The target is a PE PGRS family protein from Mycobacterium.

Target sequence: MAVNPGGNVYVTNFGSGTVSVINPATNTVTGSPITIGNGPSGVAVSPVTGLVFVTNFDSNTVSVIDPNTNTVTGSIPVGTGAYGVAVNPGGNIYVTNQFSNTVSVIDPATNTVTGSPIPVGLDPTGVAVNPVTGVVYVTNSLDDTVSVITGEPARSVCSAAI

Starting minibinder: DEVNFGGSMTVYRHEGRTVLTFSAKAFKGMSDDEIRARLQEIAGDYIDDETIEEVFLMIRRWLNQ

Backbone model:
């Protein structure tokens, strides 16, 4: 489940291969579920663009949903068993590939994987980003370890003074 | 360049990124000062002090569960 601040709520439906959209003002489902991919699991929303990224565990892809149309506008191949997804605001998107034991990095400017998959521990599932530092934390469920990934390239966020 | 410190932590570089993998259980029984010193010894050349503190707090939290 992921929330676009001030916008819709997106809920993955693993068994049906869809995403439901909930209007937070009415707490009601808006329209028909979005057909997406096999085994939608993780969902994250960019707070900068509102784009929605959904991991499809069984399809090994990440779907991109345009929040203005609630339609799929992209499908990004990643590693095997795409499970967790996290967005660094103003930076990259990070996807855990549970059965590849890697993390894929998606460049939001192109919606494509950048660089080679990053090796981590066994069965990575959880992923989170510190939005201040850009440091990425990955939980490796099988070997009970955490991977910490640094070096997020600085991304120009053209905006008013902070 | 992967470095293994007694099986408690590995550190390597991947396309300009540092990747540090650790198990909190490897730090069981250590005092706070011992954990921080161990992290600085192992990872201090690879990650900054603010990240070391975040990792330390994660280890503390994990060990207290």
């Amino acid at each position: 489940m992921a929330v676009n601040p001030g916008g819709n709520v997106y809920v993955t439906n693993f068994g049906s291969g869809t995403v439901s959209v909930i209007n937070p003002a009415t707490n009601t489902v808006t329209g028909s579920p979005i057909t997406i991919g096999n085994g939608p699991s993780g969902v994250a929303v960019s707070p900068v663009t509102g784009l929605v990224f959904v991991t499809n565990f069984d399809s090994n892809t990440v779907s991109v949903i345009d929040p203005n149309t609630n339609t799929v506008t992209g499908s990004i191949p990643v590693g095997t068993g795409a499970y967790g997804v996290a967005v660094n605001p103003g930076g990259n998107i990070y996807v855990t590939n549970q059965f590849s034991n890697t993390v894929s990095v998606i460049d939001p400017a192109t919606n494509t994987v950048t660089g080679s998959p990053i090796p981590v521990g066994l069965d990575p599932t959880g992923v989170a980003v510190n939005p201040v530092t850009g440091v990425v934390y990955v939980t490796n469920s099988l070997d009970d370890t955490v991977s910490v990934i640094t070096g997020e390239p600085a991304r120009s966020v053209c905006s008013a003074a902070i | 360049d992967e470095v293994n410190f007694g099986g408690s932590m590995t550190v390597y570089r991947h396309e300009g990124r540092t990747v540090l993998t650790f198990s909190a259980k490897a730090f069981k029984g250590m005092s706070d000062d011992e954990i921080r010193a161990r992290l600085q010894e192992i990872a201090g050349d690879y990650i900054d002090d603010e990240t070391i503190e975040e990792v330390f707090l994660m280890i503390r939290r994990w060990l207290n569960q």

Every structure and effect described here is computed by structure prediction, and none rests on a binding measurement.

The first variant puts alanine in place of Glu15 and proline in place of Leu20 in the binder, and keeps predicted binding steady. Loop residue 15 gives up its hydrogen bonds to target Ser116. Residue 20, on the second strand, stops packing against target Val148 but retains their backbone hydrogen bond. Neither original side chain appears essential. The starting design remains the parent, the best design so far, from which each new variant is made.

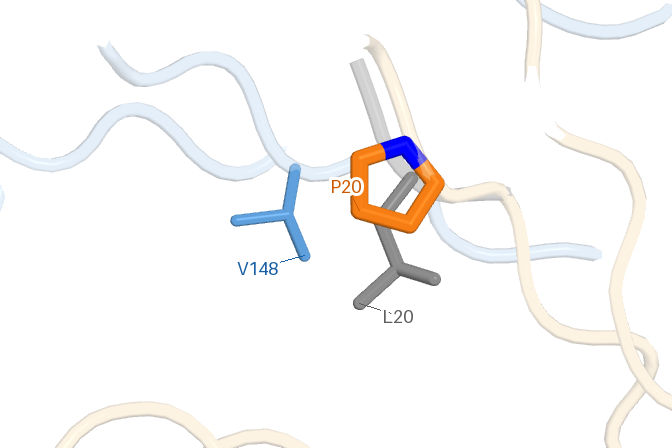
Proline in place of Leu20 beside target Val148, with the old side chain gray, the new one orange and the target blue. These views use one predicted model apiece and draw its polar contacts as dashes; the text counts only contacts that most of the models share.

With tryptophan in place of Glu15 and glycine in place of Arg17, the modelled interface is plausibly less stable. Trp15 lies against target Thr114 and Gly115. Glycine, on the second strand, forfeits arginine's salt bridge to target Glu152 and its contacts with Tyr94 and Ile149. Since Glu15 has already proved dispensable, emptying position 17 is the likelier cause.

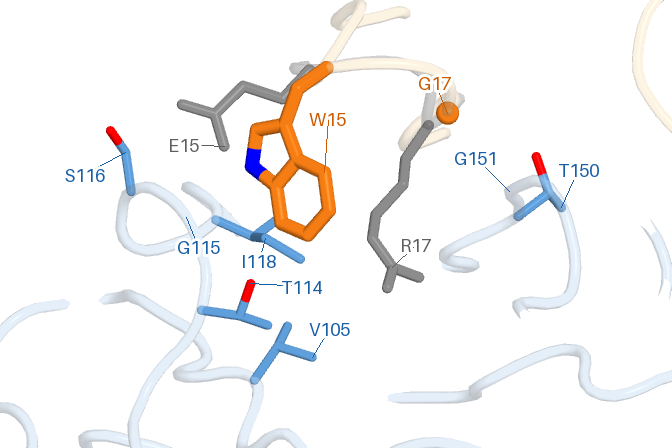
Glycine in place of Arg17 and tryptophan in place of Glu15, near target Gly115, Ser116 and Thr150.

Following serine in place of Leu20 and methionine in place of Phe22, predicted affinity decreases. Both strand positions keep their backbone pairing. Ser20 no longer covers target Val148, and Met22 moves onto that valine, leaving target Val146. Thinner hydrophobic cover over these valines may explain the loss.

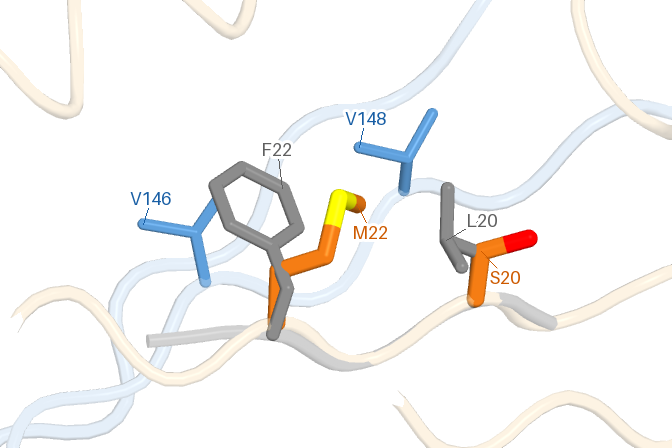
Methionine in place of Phe22 and serine in place of Leu20, with target Val146 and Val148.

Per the model, binding with leucine in place of Lys25 and glutamine in place of Glu54 moves neither up nor down. The loop lysine only grazes target Asp144, so has little to lose. Residue 54, on the second helix, surrenders hydrogen bonds to target Asn130 and Tyr137, apparently at little cost.

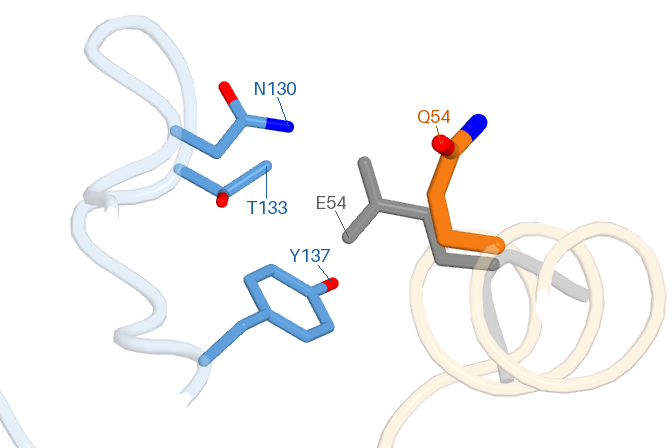
Glutamine in place of Glu54, with target Asn130, Thr133 and Tyr137.

The form with lysine in place of Arg17 and glutamate in place of Thr21 is predicted to perform worse than the parent. Lys17 reaches target Ile118 and Ile149 but, despite its charge, forms no salt bridge with Glu152. Glu21 loses threonine's hydrogen bond to target Ser147 and brings a negative charge close to target Asp143. Either change could be responsible.

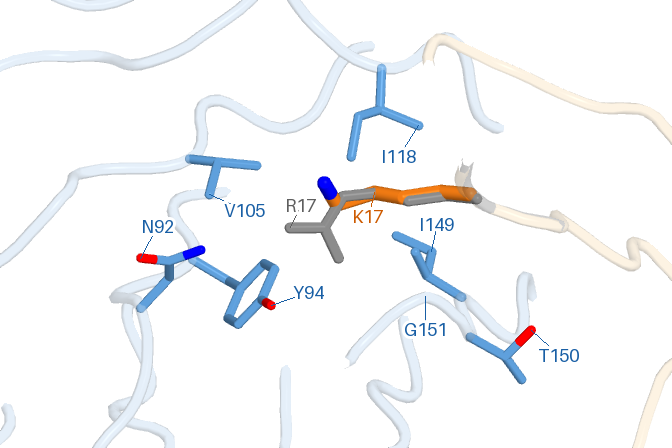
Lysine in place of Arg17, with target Tyr94, Ile118 and Ile149.

Relative to the parent, phenylalanine in place of Val19 and isoleucine in place of Val55 make a far poorer predicted binder. Phe19 touches target Ile118 as well as Ile149, and helical Ile55 gains packing on target Val148. Yet His14, on the binder's first strand, loses its hydrogen bonds to the backbone of target Ser116 and Pro117, suggesting that the added bulk displaces that strand.

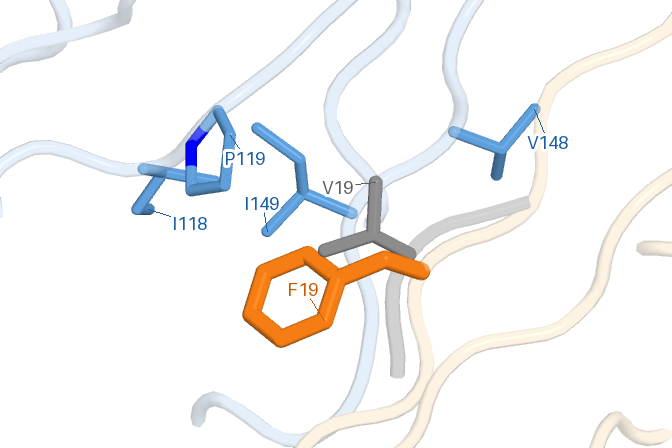
Phenylalanine in place of Val19, with target Ile118, Pro119 and Ile149.

Here leucine in place of Glu2 and alanine in place of Val19 raise predicted binding, and this variant becomes the parent. Position 2 makes no lasting target contact in either form, and Ala19 only brushes target Ile149 and its neighbours. Binder Tyr12 and Arg17 gain packing on target Ile118 and Val105, respectively, while some first-strand hydrogen bonds disappear. These mixed changes do not clearly explain the gain.

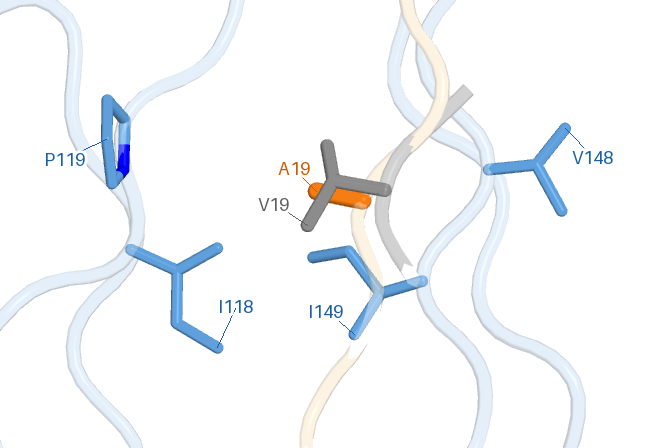
Alanine in place of Val19, with target Ile118, Pro119 and Ile149.

With glutamate in place of Phe22, arginine in place of Ala24 and tyrosine in place of Glu50, the modelled interface is plausibly far less stable. The binder cannot be placed reliably, so its new contacts are unknown. A charge where phenylalanine meets target Val146 is a reasonable suspect, though the other substitutions may contribute.

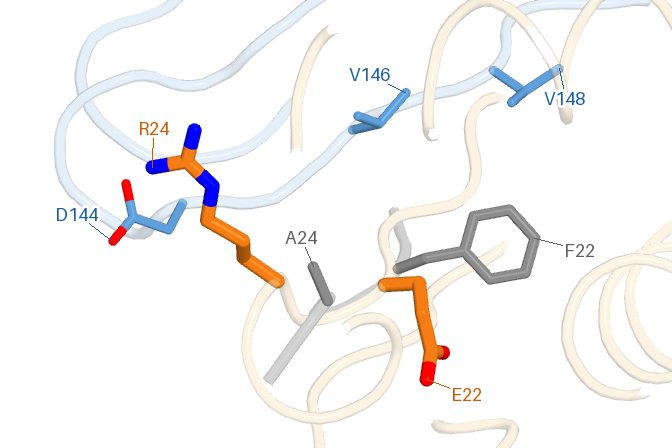
Glutamate in place of Phe22 and arginine in place of Ala24, with target Asp144, Val146 and Val148.

Following phenylalanine in place of Tyr12 and valine in place of Phe22, computed affinity decreases sharply. Phe12 preserves the packing on target Ile118 and Pro119. Val22 keeps its backbone bond to target Val146 but no longer packs against it, and binder Ala24 loses its backbone bond to target Asp144. The shorter side chain at 22 seems the likelier cause.

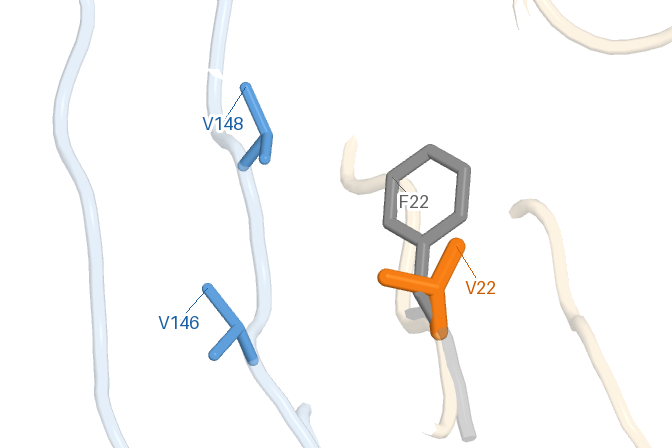
Valine in place of Phe22, with target Val146 and Val148.

Per the model, binding with glutamine in place of Phe22 and aspartate in place of Ile47 moves steeply downward. No dependable arrangement of the complex emerges. Both substitutions make hydrophobic positions polar. Loop residue Ile47 scarcely reaches target Thr150 in the parent, so any harm there might act through the binder's own fold.

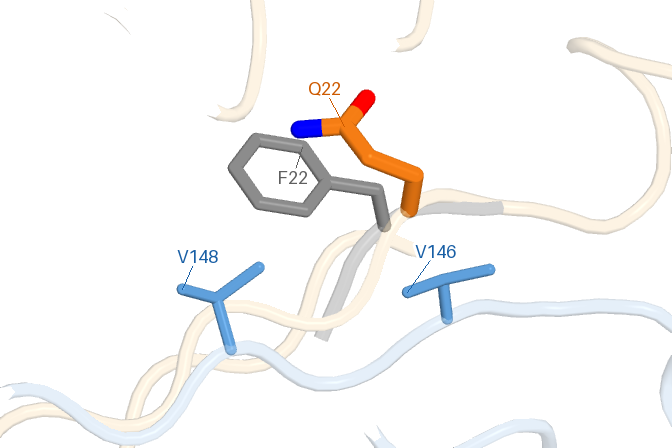
Glutamine in place of Phe22, with target Val146 and Val148.

The form with tyrosine in place of both Arg17 and Trp62 is predicted to perform better than the parent, and replaces it. Tyr17 trades the salt bridge for a hydrogen bond to target Asn92 and broader packing, now including Tyr94 and Ile149. On the second helix, Tyr62 hydrogen-bonds to the backbone of target Asn140 and Thr145, whereas tryptophan only rests on Asp144. A ring bearing a hydroxyl may suit both partly polar sites, but their contributions cannot be separated.

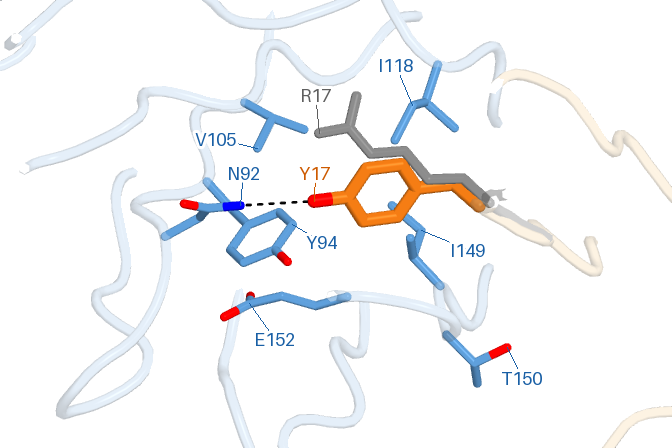
Tyrosine in place of Arg17, with target Asn92, Tyr94, Ile149 and Glu152.

Relative to this parent, valine in place of both Thr18 and Phe22 makes a poorer predicted binder. Backbone pairing with target Thr150 and Val146 survives, but binder Tyr17 slips away from target Tyr94 and Glu152. Binder Ala24 also loses its bond to target Asp144, as in the earlier Val22 variant, which points tentatively to position 22.

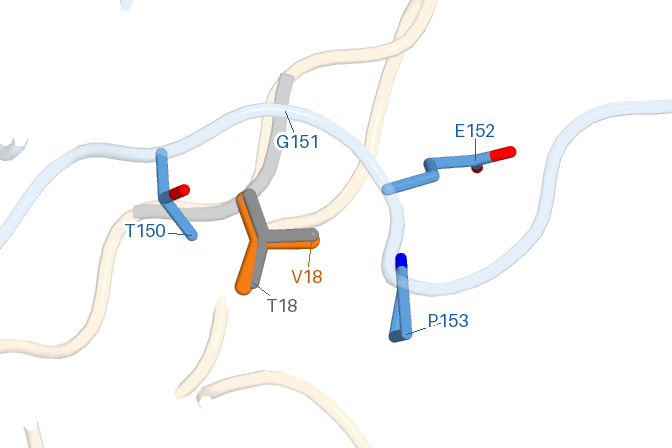
Valine in place of Thr18, with target Thr150, Gly151 and Glu152.

Here glutamine in place of Glu15 and methionine in place of Phe22 lower predicted binding. Gln15 holds the backbone of target Ser116 but releases its side chain, while Met22 retains its strand pairing and adds contact with target Val148. These small changes do not account well for the decline.

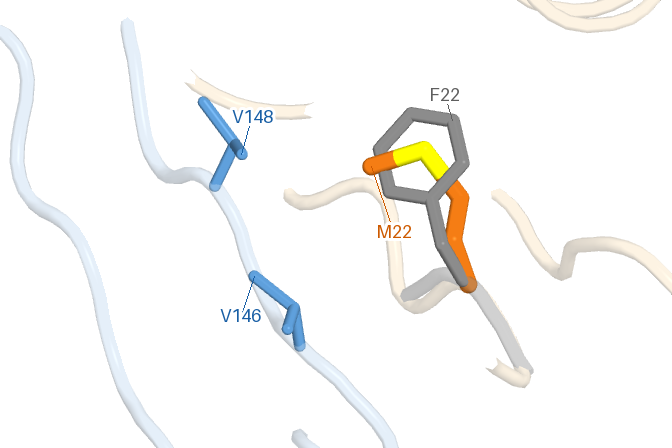
Methionine in place of Phe22, with target Val146 and Val148.

With valine in place of both Thr18 and Ala19, and proline in place of Ala24, the modelled interface is plausibly more stable, and all three substitutions are carried forward. Val18 keeps the backbone bond to target Thr150, and the restored Val19 packs against target Ile149. Loop residue Pro24, lacking an amide hydrogen, exchanges the backbone bond to target Asp144 for packing on Val146. Binder Tyr12 and His14 regain hydrogen bonds to the target backbone. Valine's preference for strands and proline's rigidity may help, though no substitution is isolated.

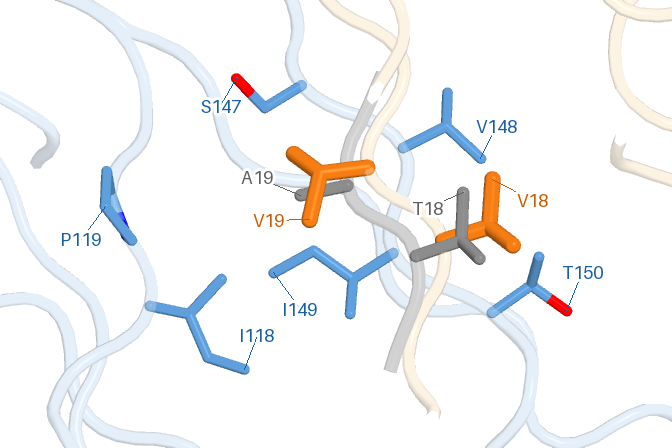
Valine in place of Ala19 and Thr18, with target Ile118, Ile149 and Thr150.

Following aspartate in place of Glu15 and methionine in place of Phe22, predicted affinity is maintained, and the parent stays. The shorter Asp15 loses packing but keeps the hydrogen bonds to target Ser116. Met22 now lies against target Val146, whereas in the earlier, poorer methionine variants it lies against Val148, which may be why it is tolerated here.

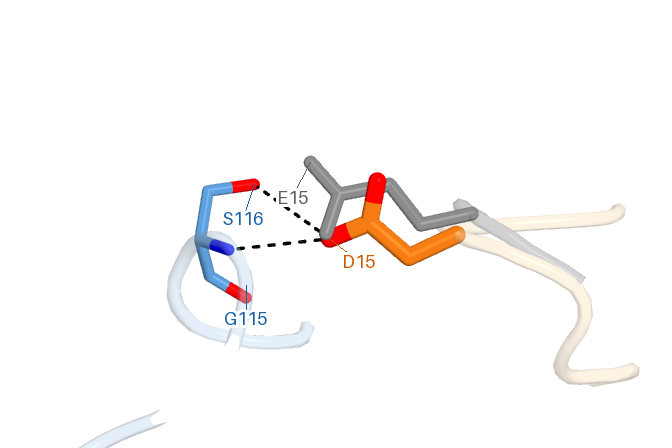
Aspartate in place of Glu15, with target Gly115 and Ser116.

Per the model, binding with glutamate in place of Leu20 and arginine in place of Glu50 moves far downward. Residue 20 still pairs with the backbone of target Val148, and helical residue 50 has no persistent target contact either way, so the contacts leave the drop unexplained. One possibility is the cost of holding a carboxylate beside that hydrophobic valine.

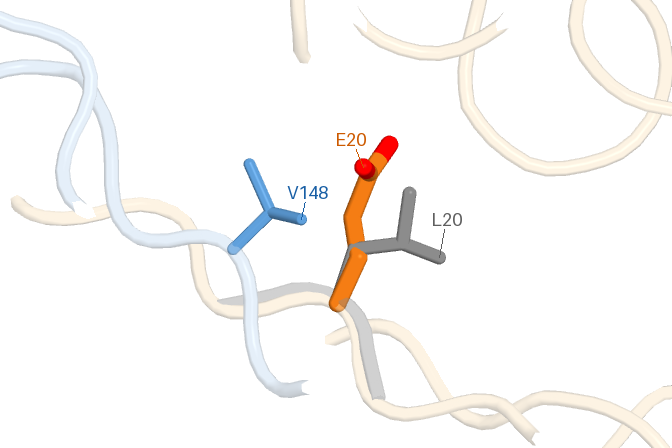
Glutamate in place of Leu20, with target Val148.

The form with lysine in place of Phe22 and valine in place of Glu54 is predicted to perform far worse than the parent, and its placement on the target is uncertain. Lysine brings charge to a position facing the target's valines. Val54 cannot reproduce glutamate's hydrogen bonds to target Asn130, Thr133 and Tyr137, and is less suited to a helix. Both may matter.

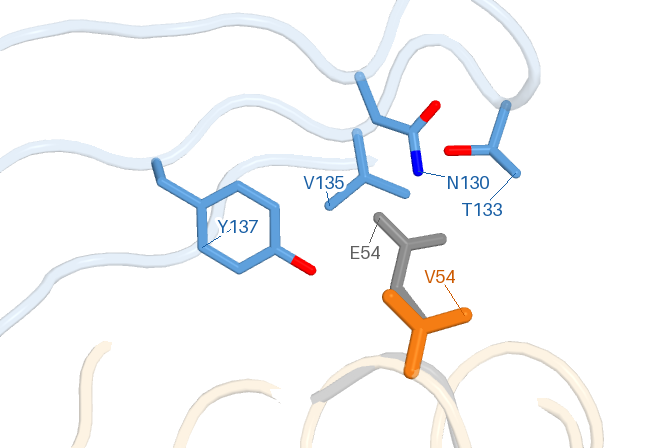
Valine in place of Glu54, laid onto the parent's pose, with target Asn130, Thr133, Val135 and Tyr137.

Relative to the parent, isoleucine in place of both Glu15 and Val19, with glutamine in place of Glu54, makes a much poorer predicted binder. Ile15 lets go of the target, and Gln54 retains only packing on target Tyr137. Ile19 extends to target Ile118, while binder Tyr17 loses target Asn92 and Tyr94. Since losses at 15 and 54 are tolerated separately in the starting design, crowding at 19 is a plausible cause, although the losses could also add up.

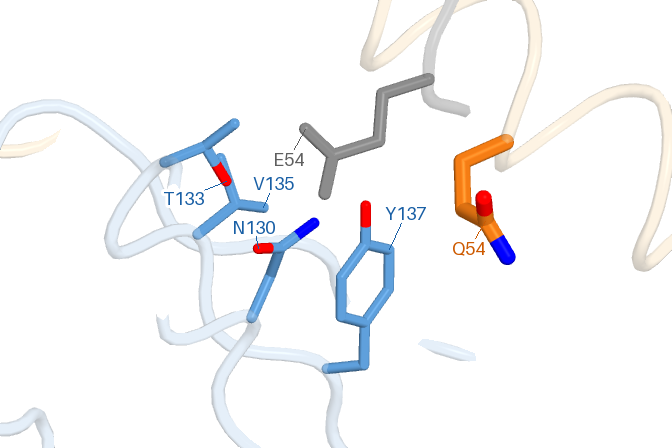
Glutamine in place of Glu54, with target Asn130, Thr133, Val135 and Tyr137.

Here histidine in place of Tyr12 and methionine in place of Glu50 keep predicted binding steady, leaving the parent unchanged. Histidine, another polar aromatic residue, reproduces both the packing on target Pro119 and the hydrogen bond to its backbone. Met50, like glutamate, forms no lasting contact with the target.

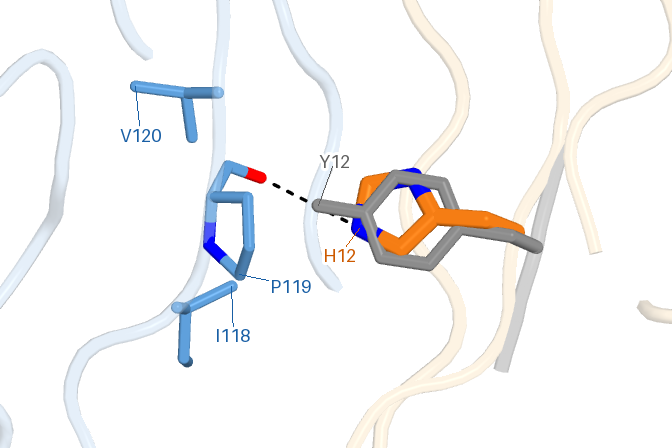
Histidine in place of Tyr12, with target Ile118, Pro119 and Val120.

The best design overall is the fourteenth variant, which carries leucine in place of Glu2, tyrosine in place of Arg17 and Trp62, valine in place of Thr18 and proline in place of Ala24. It is predicted to bind far better than the starting design, and its interface is modelled with confidence.

Final sequence: DLVNFGGSMTVYRHEGYVVLTFSPKAFKGMSDDEIRARLQEIAGDYIDDETIEEVFLMIRRYLNQ

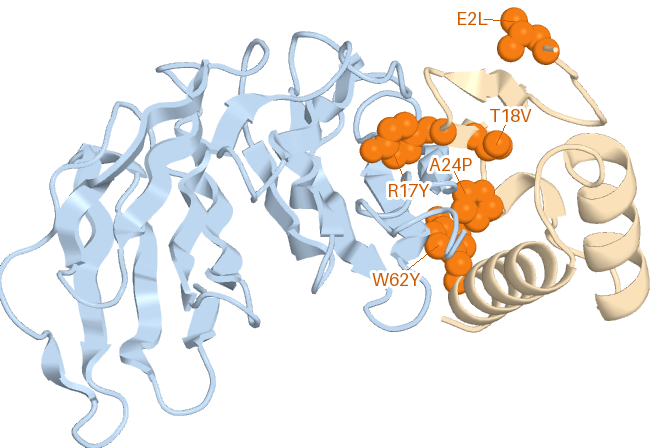
The final complex, with the target pale blue, the binder pale orange and side chains that differ from the start as orange spheres.

The predictions favor a binder that pairs a strand with the target's, joining the backbones of binder residues 18, 20 and 22 to target Thr150, Val148 and Val146. Pairing alone is insufficient, since several poorer variants retain it. Position 22 appears to need a large hydrophobic side chain over the target's valines: phenylalanine is the most dependable, methionine is tolerated in only one setting, and every variant with valine or a polar or charged residue there fares worse. Position 19 suits alanine or valine, whereas isoleucine and phenylalanine accompany large declines. Glutamate is best avoided at 20, and at 21, where it approaches target Asp143 and threonine instead bonds to target Ser147.

Around this strand, the predictions favor a large side chain at 17 that can both pack and hydrogen-bond near target Tyr94, preferably tyrosine, with glycine and lysine to be avoided. Polar aromatic residues at 12 and 14 hold the target loop from Ser116 to Pro119, while position 15 tolerates alanine or aspartate. Binder Pro24 covers target Val146, and the helix supplies hydrophobic Val55 and Met58 against target Val148 and Tyr137, together with the hydrogen bonds of Glu54. Binder Leu2 and Tyr62 arrive in improved variants but are not among the final steady contacts, so their own value remains uncertain.